A tyrosine near the C-terminus of the target, 5-hydroxyisourate hydrolase from the Terrabacteria group, stands out in a site that also offers histidines, leucines, an arginine and stretches of loop backbone. The binder is a nanobody of 116 residues.

Target sequence: MTGLSTHVLDAVCGVPAVGVGVSLQDAAGGEVASGVTDSDGRIAQVNTDALVPGIYHLVFDTGEWFADNDIRGFYPEVDICFTVDDPDRHYHVPLLLSPYSYSTYRGS

Starting nanobody: QLQLVESGGGLVQAGGSMRLSCAASGSGDDVFSGWHRQAPGKQRELVAAIIGGRIYYDDSVKGRFTISRDNTKNTVYLQMNSLKVEDTAVYYCARILYDELERFYWGQGTQVTVSS

Structure prediction before any mutation:
């Protein structure tokens, strides 16, 4: 089964970003799954069912997280578009988050 | 185990310069190499970072501080020029390795004191 994980890190404080809402959406904008980052800033598997090959969006509710943590941040959300092309591969899409900058990379 | 060793701190007069070094005892690609600082009674803040080949500076240090990395020595530097009393803090280097752990590794901290 295709597994999709994420990890949100607070780059300013140097700690995991706990409690970040995350929505996995298909190419048409339909939500196929959701989750919230745990005490280590992770969602070990966002998808509840196997992902068919296609284009997906992992949408992070960074605006609510900034507000909950009394942070003035630039991003009401972060939307990372990526491709699933191998049904047997695990995908890891992390987010390194700051109030006015973010980075992502294909992780392991 | 990644170990980070900071050096270069100390006492300097306002307007002066200082270079901090952070050597790592291991190797691997970094997704994050950076310097944080914590002044007395304040929260730790990110001063400068190299993130995926891009460089970030906090507005308070932009134009005065320069972060760089020597991959052959596995060392990250912070060149601090035009130092102000407000720059007085403990400076910590931090790294995140490109691996499964994705954890911040921290140095022990080095004191920088800027006197007027």
């Amino acid at each position: 089964m295709t597994g999709l994980s994420t990890h949100v890190l607070d780059a300013v404080c140097g700690v995991p970003a706990v409690g970040v809402g995350v929505s996995l959406q298909d190419a048409a904008g339909g939500e196929v799954a959701s989750g919230v980052t745990d005490s280590d800033g992770r969602i070990a598997q966002v998808n509840t069912d196997a992902l068919v090959p296609g284009i997906y969006h992992l949408v992070f509710d960074t605006g609510e997280w900034f507000a909950d943590n009394d942070i003035r941040g630039f991003y009401p959300e972060v939307d990372i578009c990526f491709t699933v092309d191998d049904p047997d591969r695990h995908y890891h899409v992390p987010l390194l988050l700051s109030p006015y900058s973010y980075s992502t990379y294909r992780g392991s | 185990q990644l170990q980070l060793v900071e050096s270069g701190g100390g006492l300097v007069q306002a307007g002066g310069s200082m270079r901090l070094s952070c050597a790592a005892s291991g190797s691997g690609d970094d997704v994050f190499s950076g310097w944080h600082r914590q002044a007395p009674g304040k929260q730790r803040e990110l001063v400068a970072a190299i993130i995926g080949g891009r460089i970030y500076y906090d507005d308070s240090v932009k134009g005065r501080f320069t972060i760089s990395r020597d991959n052959t020595k596995n060392t990250v530097y912070l060149q601090m020029n035009s130092l102000k009393v407000e720059d007085t803090a403990v400076y910590y280097c931090a790294r995140i390795l490109y691996d499964e752990l994705e954890r911040f590794y921290w140095g022990q901290g080095t004191q920088v004191t800027v006197s007027s």

All structures and changes in binding described here are computed, and none is measured. Residues are numbered sequentially along each chain, without an antibody numbering scheme. Each round makes its substitutions in the best design so far, called the parent sequence.

Round 1 puts lysine in place of Tyr98 in the binder's CDR3. The tyrosine lies against target Tyr105 and hydrogen-bonds to the backbone of target Arg106. Does this substitution improve or worsen binding?

Prediction: It worsens binding greatly. The variant cannot be placed on the target with confidence, so its contacts are unknown. A flexible, charged lysine may be unable to reproduce the backbone hydrogen bond.

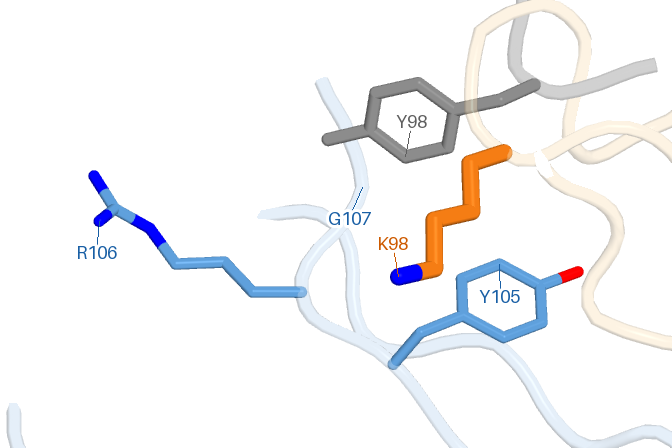
Lysine in place of Tyr98, with the old side chain gray, the new one orange, and target Tyr105, Arg106 and Gly107 blue. Dashes in these pictures mark polar contacts in a single prediction; the description keeps to bonds found in a majority of the models.

Round 2 puts glutamate in place of Ser33 in CDR1 and aspartate in place of Leu101 in CDR3. The serine has no consistent contact with the target, while the leucine's backbone hydrogen-bonds to target Arg42. Does the pair hurt binding?

Prediction: No, it helps, and both substitutions enter the parent sequence. Binder Glu33 still lacks a regular partner, Asp101 keeps the backbone bond, and Glu102 now rests against target His7. A negative charge near target Arg42 may be favorable, but neither substitution can be credited alone.

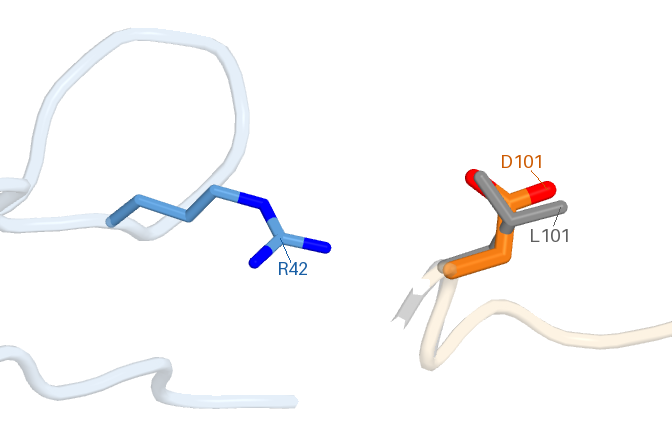
Aspartate in place of Leu101, with target Arg42.

Round 3 puts asparagine in place of Ile96 and threonine in place of Glu100, both in CDR3. The isoleucine grazes target Leu9 and Leu96, and the glutamate just reaches target Ser108. Claim: the variant and the parent sequence bind about equally. True or false?

Prediction: False; the variant binds far worse. No reliable complex emerges. A polar amide may be poorly suited to a spot beside two leucines, though either substitution could be responsible.

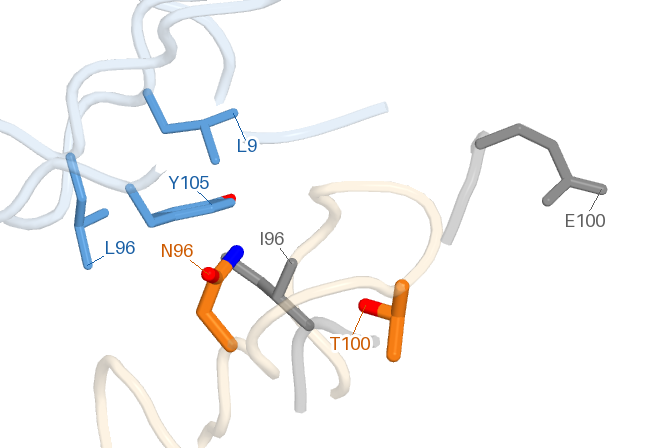
Asparagine in place of Ile96 and threonine in place of Glu100, with target Leu9, Leu96 and Tyr105.

Round 4 puts valine in place of Phe32 in CDR1 and aspartate in place of Glu102 in CDR3. The phenylalanine covers target Leu96. The glutamate hydrogen-bonds to target His7, His92 and Tyr105 and lies against target Pro94. Does the variant hold on as well as before?

Prediction: No, it holds on far less well. Its position on the target is uncertain. Both new side chains are shorter and may struggle to reach their partners.

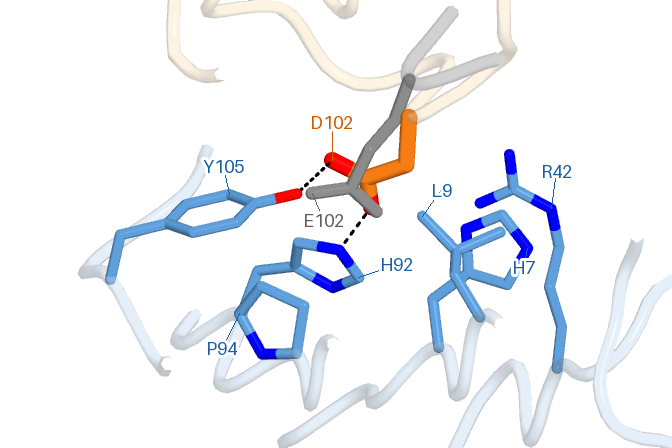
Aspartate in place of Glu102, with target His7, His92, Pro94 and Tyr105.

Round 5 again puts aspartate in place of Glu102, now with phenylalanine in place of Tyr98. Both original residues touch target Tyr105, and the tyrosine also bonds to the backbone of target Arg106. Does the variant gain or lose affinity?

Prediction: It loses affinity. Binder Phe98 still meets target Tyr105 but, lacking a hydroxyl, forms no backbone bond. Binder Asp102 bonds to target His92 and Tyr105, loses Pro94, and bonds to His7 only through its own backbone. Either set of losses could explain the decline.

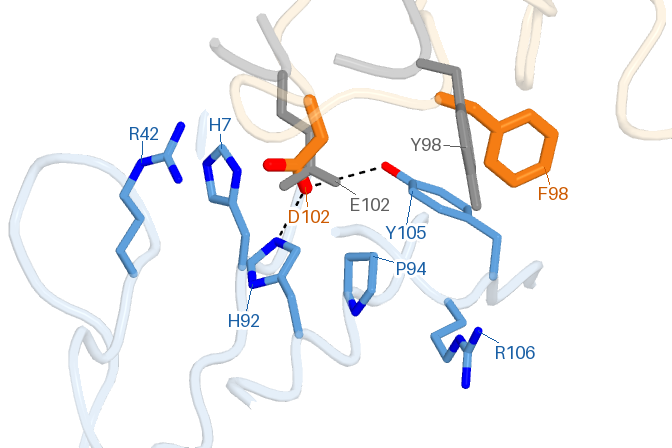
Aspartate in place of Glu102 and phenylalanine in place of Tyr98, with target His7, His92, Tyr105 and Arg106.

Round 6 puts leucine in place of Ile51, a CDR2 residue that leans on target Leu96. Is the result a better binder, a worse binder, or equivalent?

Prediction: A worse binder. The leucine leaves target Leu96 and only brushes target Ser101 and Ser103. The two side chains are isomers, so the position of the branch probably matters for this hydrophobic fit.

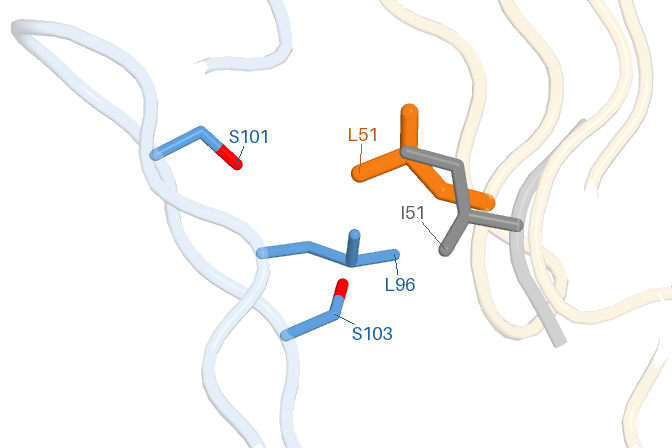
Leucine in place of Ile51, with target Leu96, Ser101 and Ser103.

Round 7 puts leucine in place of Gly52 in CDR2, where the glycine makes no lasting contact with the target. Can you tell whether this improves or worsens binding?

Prediction: It improves binding greatly, and Leu52 joins the parent sequence. The new side chain settles against target Tyr105. It probably buries part of the aromatic ring that glycine, having no side chain, leaves uncovered.

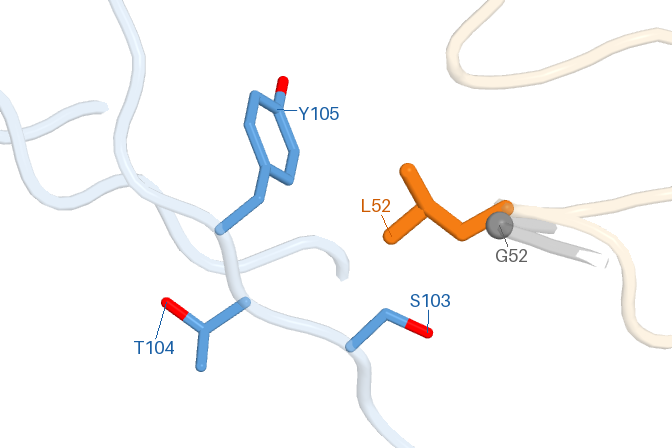
Leucine in place of Gly52, with target Ser103, Thr104 and Tyr105.

Round 8 puts asparagine in place of Tyr98, the CDR3 residue that touches target Tyr105 and bonds to the backbone of target Arg106. Does this hurt binding?

Prediction: No, it helps, and Asn98 is carried forward. The asparagine keeps both interactions, so neither requires a ring. The contacts alone do not explain the gain, though a compact hydrogen-bonding group may fit more easily.

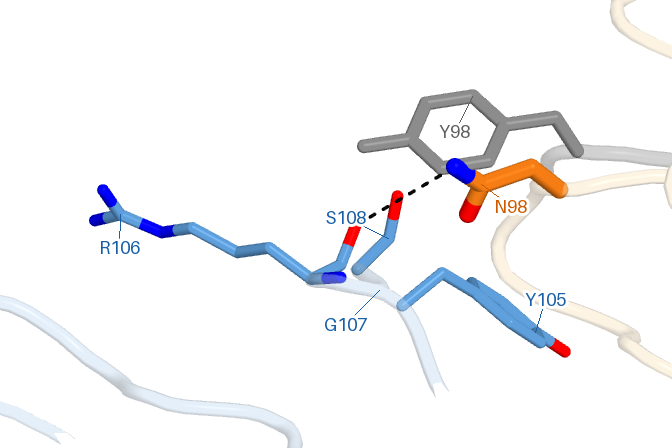
Asparagine in place of Tyr98, with target Tyr105, Arg106, Gly107 and Ser108.

Round 9 puts isoleucine in place of Val31 in CDR1 and serine in place of Glu102. The valine touches target Tyr105, while the glutamate engages target His7, His92, Pro94 and Tyr105. Claim: this variant binds about as well as the parent sequence. True or false?

Prediction: False; it binds worse. Binder Ile31 keeps the valine's contact. Ser102 bonds to both histidines but loses target Pro94 and Tyr105. Binder Ile96 gains contact with target Leu9, and binder Asn98 gains bonds to target Ser108. Serine's short reach is a plausible cause, although the isoleucine may contribute.

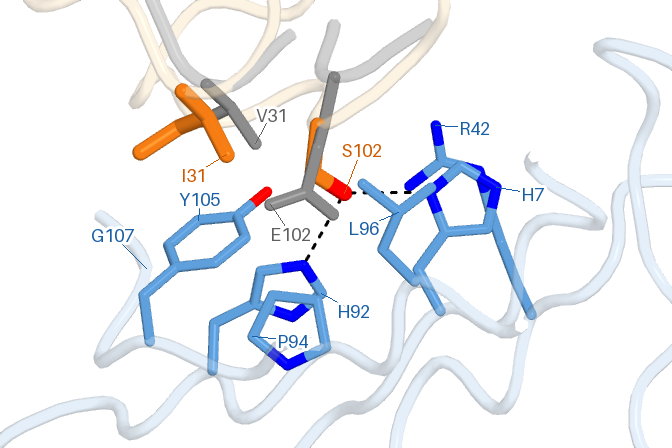
Serine in place of Glu102 and isoleucine in place of Val31, with target His7, His92, Pro94 and Tyr105.

Round 10 puts lysine in place of Asn98 and serine in place of Glu100. The asparagine meets target Tyr105 and the Arg106 backbone, while the glutamate skims target Arg42 and Ser108. Does the variant still hold the target as well?

Prediction: No, it holds on less well. The lysine stays against target Tyr105 without the backbone bond, and the serine has no stable contact. The missing bond may matter, but this round cannot separate the two substitutions.

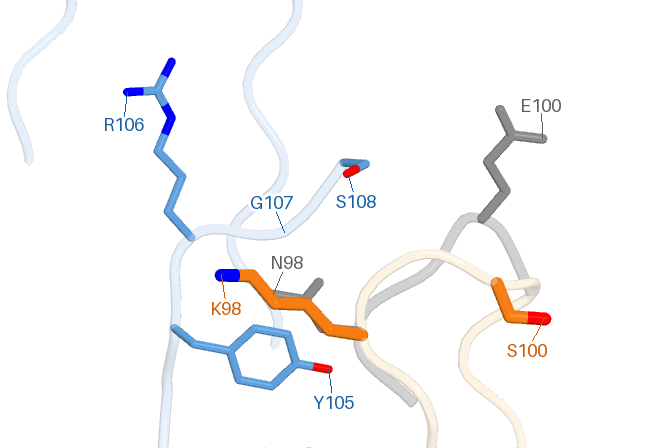
Lysine in place of Asn98 and serine in place of Glu100, with target Tyr105, Arg106 and Ser108.

Round 11 puts tryptophan in place of Ile96 in CDR3, which lightly touches target Leu9, Leu96 and Tyr105. Is affinity gained or lost relative to the parent sequence?

Prediction: Much affinity is lost. The tryptophan presses on target His7 and Leu9 and hydrogen-bonds to Tyr105. Binder Glu102 gains contacts with target Arg42 and His92 but no longer nestles against Tyr105. The bulky ring seems to disturb its neighbor at a cost that the added contacts cannot repay.

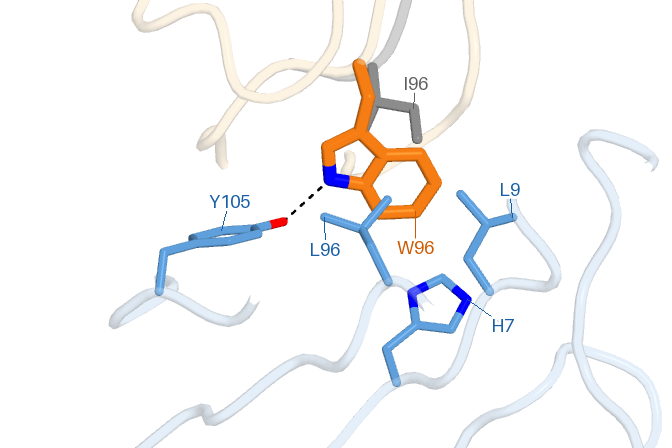
Tryptophan in place of Ile96, with target His7, Leu9, Leu96 and Tyr105.

Round 12 puts tyrosine in place of Val31, the CDR1 residue resting on target Tyr105. How would you rate the variant: better, worse, or equivalent?

Prediction: A far worse binder. The new tyrosine still touches target Tyr105, and binder Ile51 gains contact with target Leu96. However, binder Asn98 loses both target Tyr105 and the Arg106 backbone, which suggests that the larger residue crowds it out.

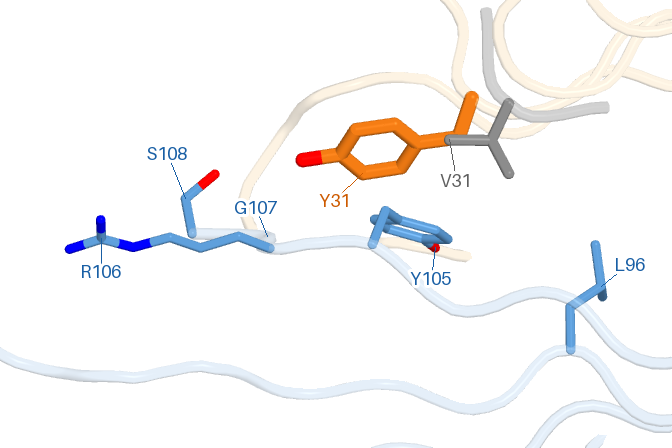
Tyrosine in place of Val31, with target Leu96, Tyr105 and Arg106.

Round 13 puts leucine in place of Phe104 in CDR3, whose ring lies across target Leu9 and Gly14. Does binding improve or worsen?

Prediction: It worsens greatly. The leucine keeps only target Gly14. Binder Phe32 also loses target Leu96, Asn98 loses its bond to target Arg106, and Glu102 loses its backbone bond to target His7. New contacts, including a bond from binder Arg54 to target Ser103, do not compensate. The broad ring may help seat the whole interface.

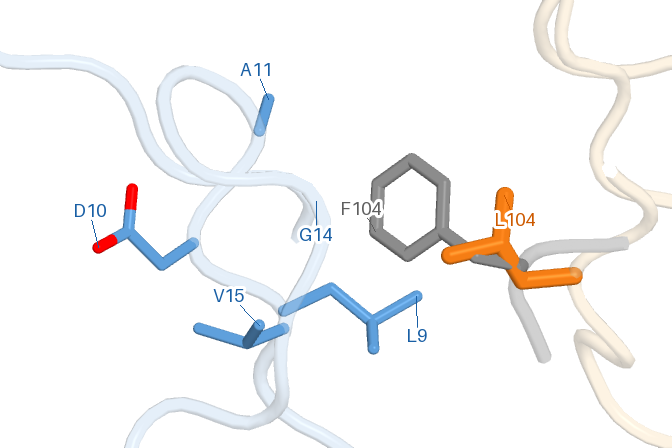
Leucine in place of Phe104, with target Leu9, Gly14 and Val15.

Round 14 puts lysine in place of Asn98 with no other substitution. The asparagine lies beside target Tyr105 and bonds to the backbone of target Arg106. Does lysine alone hurt binding?

Prediction: Yes, it hurts binding. Contact with target Tyr105 survives, but the hydrogen bond disappears. Tyrosine and asparagine both make this bond, which probably explains why each outperforms lysine here.

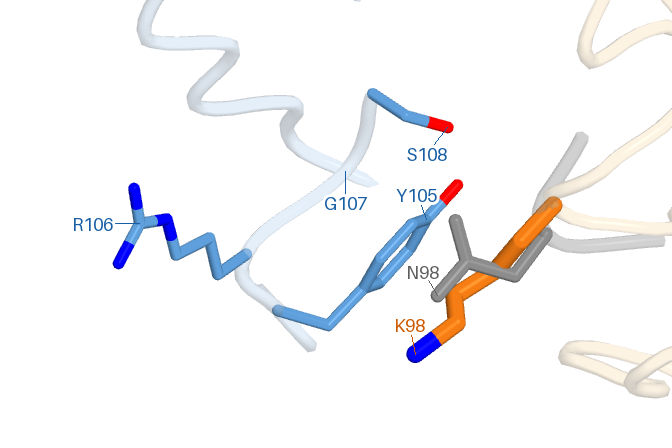
Lysine in place of Asn98, with target Tyr105, Arg106, Gly107 and Ser108.

Round 15 puts glycine in place of Glu100, a CDR3 residue in only glancing contact with target Arg42 and Ser108. Claim: variant and parent sequence bind about equally. True or false?

Prediction: False; the variant binds worse. The contacts do not account for this, since the light touches remain, binder Asn98 adds a bond to target Ser108, and binder Asp101 forms a salt bridge with target Arg42. Glycine may make the loop more flexible and costlier to hold in position.

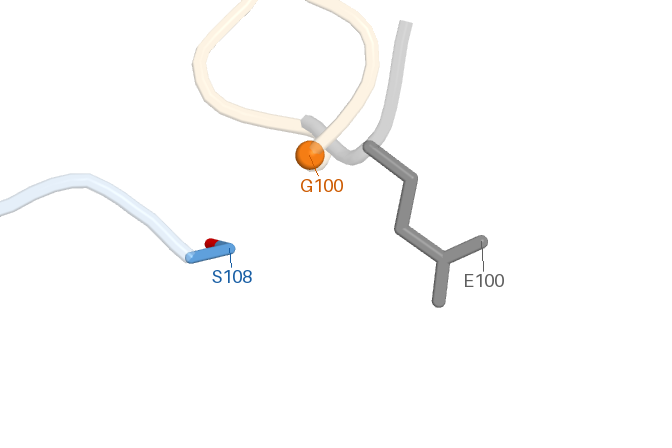
Glycine in place of Glu100, with target Ser108.

Round 16 puts histidine in place of Glu102, whose side chain bonds to target His7, His92 and Tyr105 and touches Pro94. Does the variant hold on as well as before?

Prediction: No, it holds on less well. The new residue keeps its backbone bond to target His7, bonds to Tyr105 and touches His92 and Gly107, while binder Asn98 adds a bond to the target Ser108 backbone. The side-chain bonds to both target histidines are gone, which likely explains the loss.

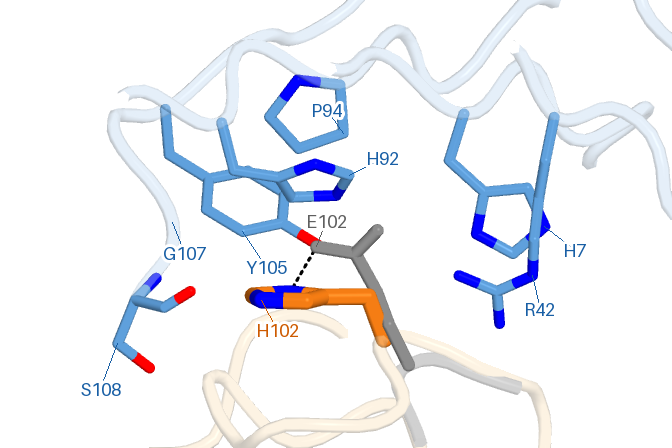
Histidine in place of Glu102, with target His7, His92, Tyr105 and Gly107.

Round 17 puts isoleucine in place of Leu52 and glutamine in place of Glu102. Both original residues touch target Tyr105, and the glutamate also engages target His7, His92 and Pro94. Does the variant gain or lose affinity?

Prediction: It loses a great deal. Both new residues still meet target Tyr105, and binder Asn98 gains bonds to target Ser108. The glutamine, however, loses target Pro94 and the side-chain bonds to both histidines. A neutral amide may replace the carboxylate poorly, though isoleucine's different branching could share the blame.

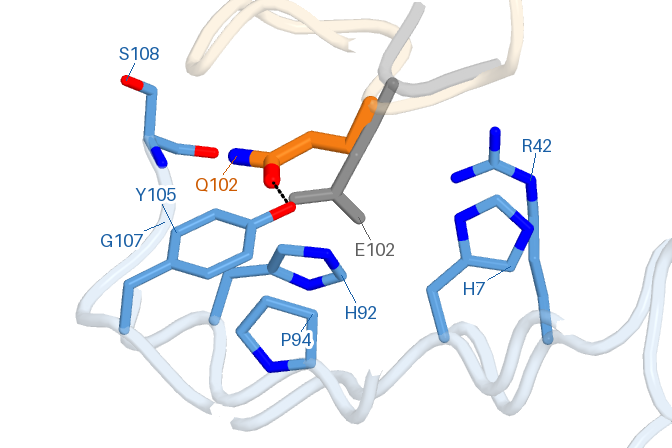
Glutamine in place of Glu102, with target His7, His92, Pro94 and Tyr105.

The best design overall comes from round 8. It has glutamate in place of Ser33, leucine in place of Gly52, asparagine in place of Tyr98 and aspartate in place of Leu101. It is predicted to bind far better than the starting nanobody, and its interface is modelled with confidence.

Final nanobody: QLQLVESGGGLVQAGGSMRLSCAASGSGDDVFEGWHRQAPGKQRELVAAIILGRIYYDDSVKGRFTISRDNTKNTVYLQMNSLKVEDTAVYYCARILNDEDERFYWGQGTQVTVSS

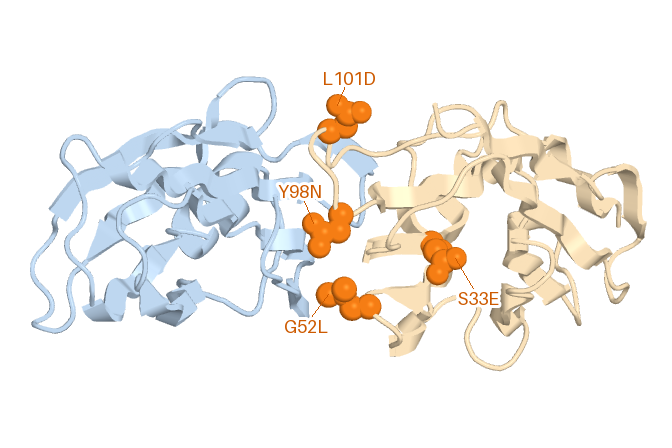
The whole final complex, with the target pale blue, the binder pale orange and the side chains that differ from the start as orange spheres.

The predictions favor a binder that surrounds target Tyr105 without crowding it. That means a compact Val31, a hydrophobic Leu52, and a residue at binder position 98 that hydrogen-bonds to the target Arg106 backbone, preferably asparagine. At binder position 102 they favor glutamate, whose side chain links target His7, His92 and Tyr105. Every variant replacing it fares worse, although only histidine is tested alone.

Around this center, the favored contacts are largely hydrophobic: binder Phe104 over target Leu9 and Gly14, binder Phe32 on target Leu96, and isoleucine retained at binder positions 51 and 96. Binder Asp101 offers its backbone to target Arg42 and is favored as a pair with Glu33. Framework residues His36, Arg44, Leu46 and Trp106 hold the target loop from Ala11 to Gly14, largely through its backbone, though no round varies them.

The predictions argue against lysine at binder position 98, large rings at 31 or 96, leucine at 51 or 104, and glycine at 100. They also caution against judging a substitution by the contacts it adds, since several weaker variants gain new ones while disturbing those around target Tyr105.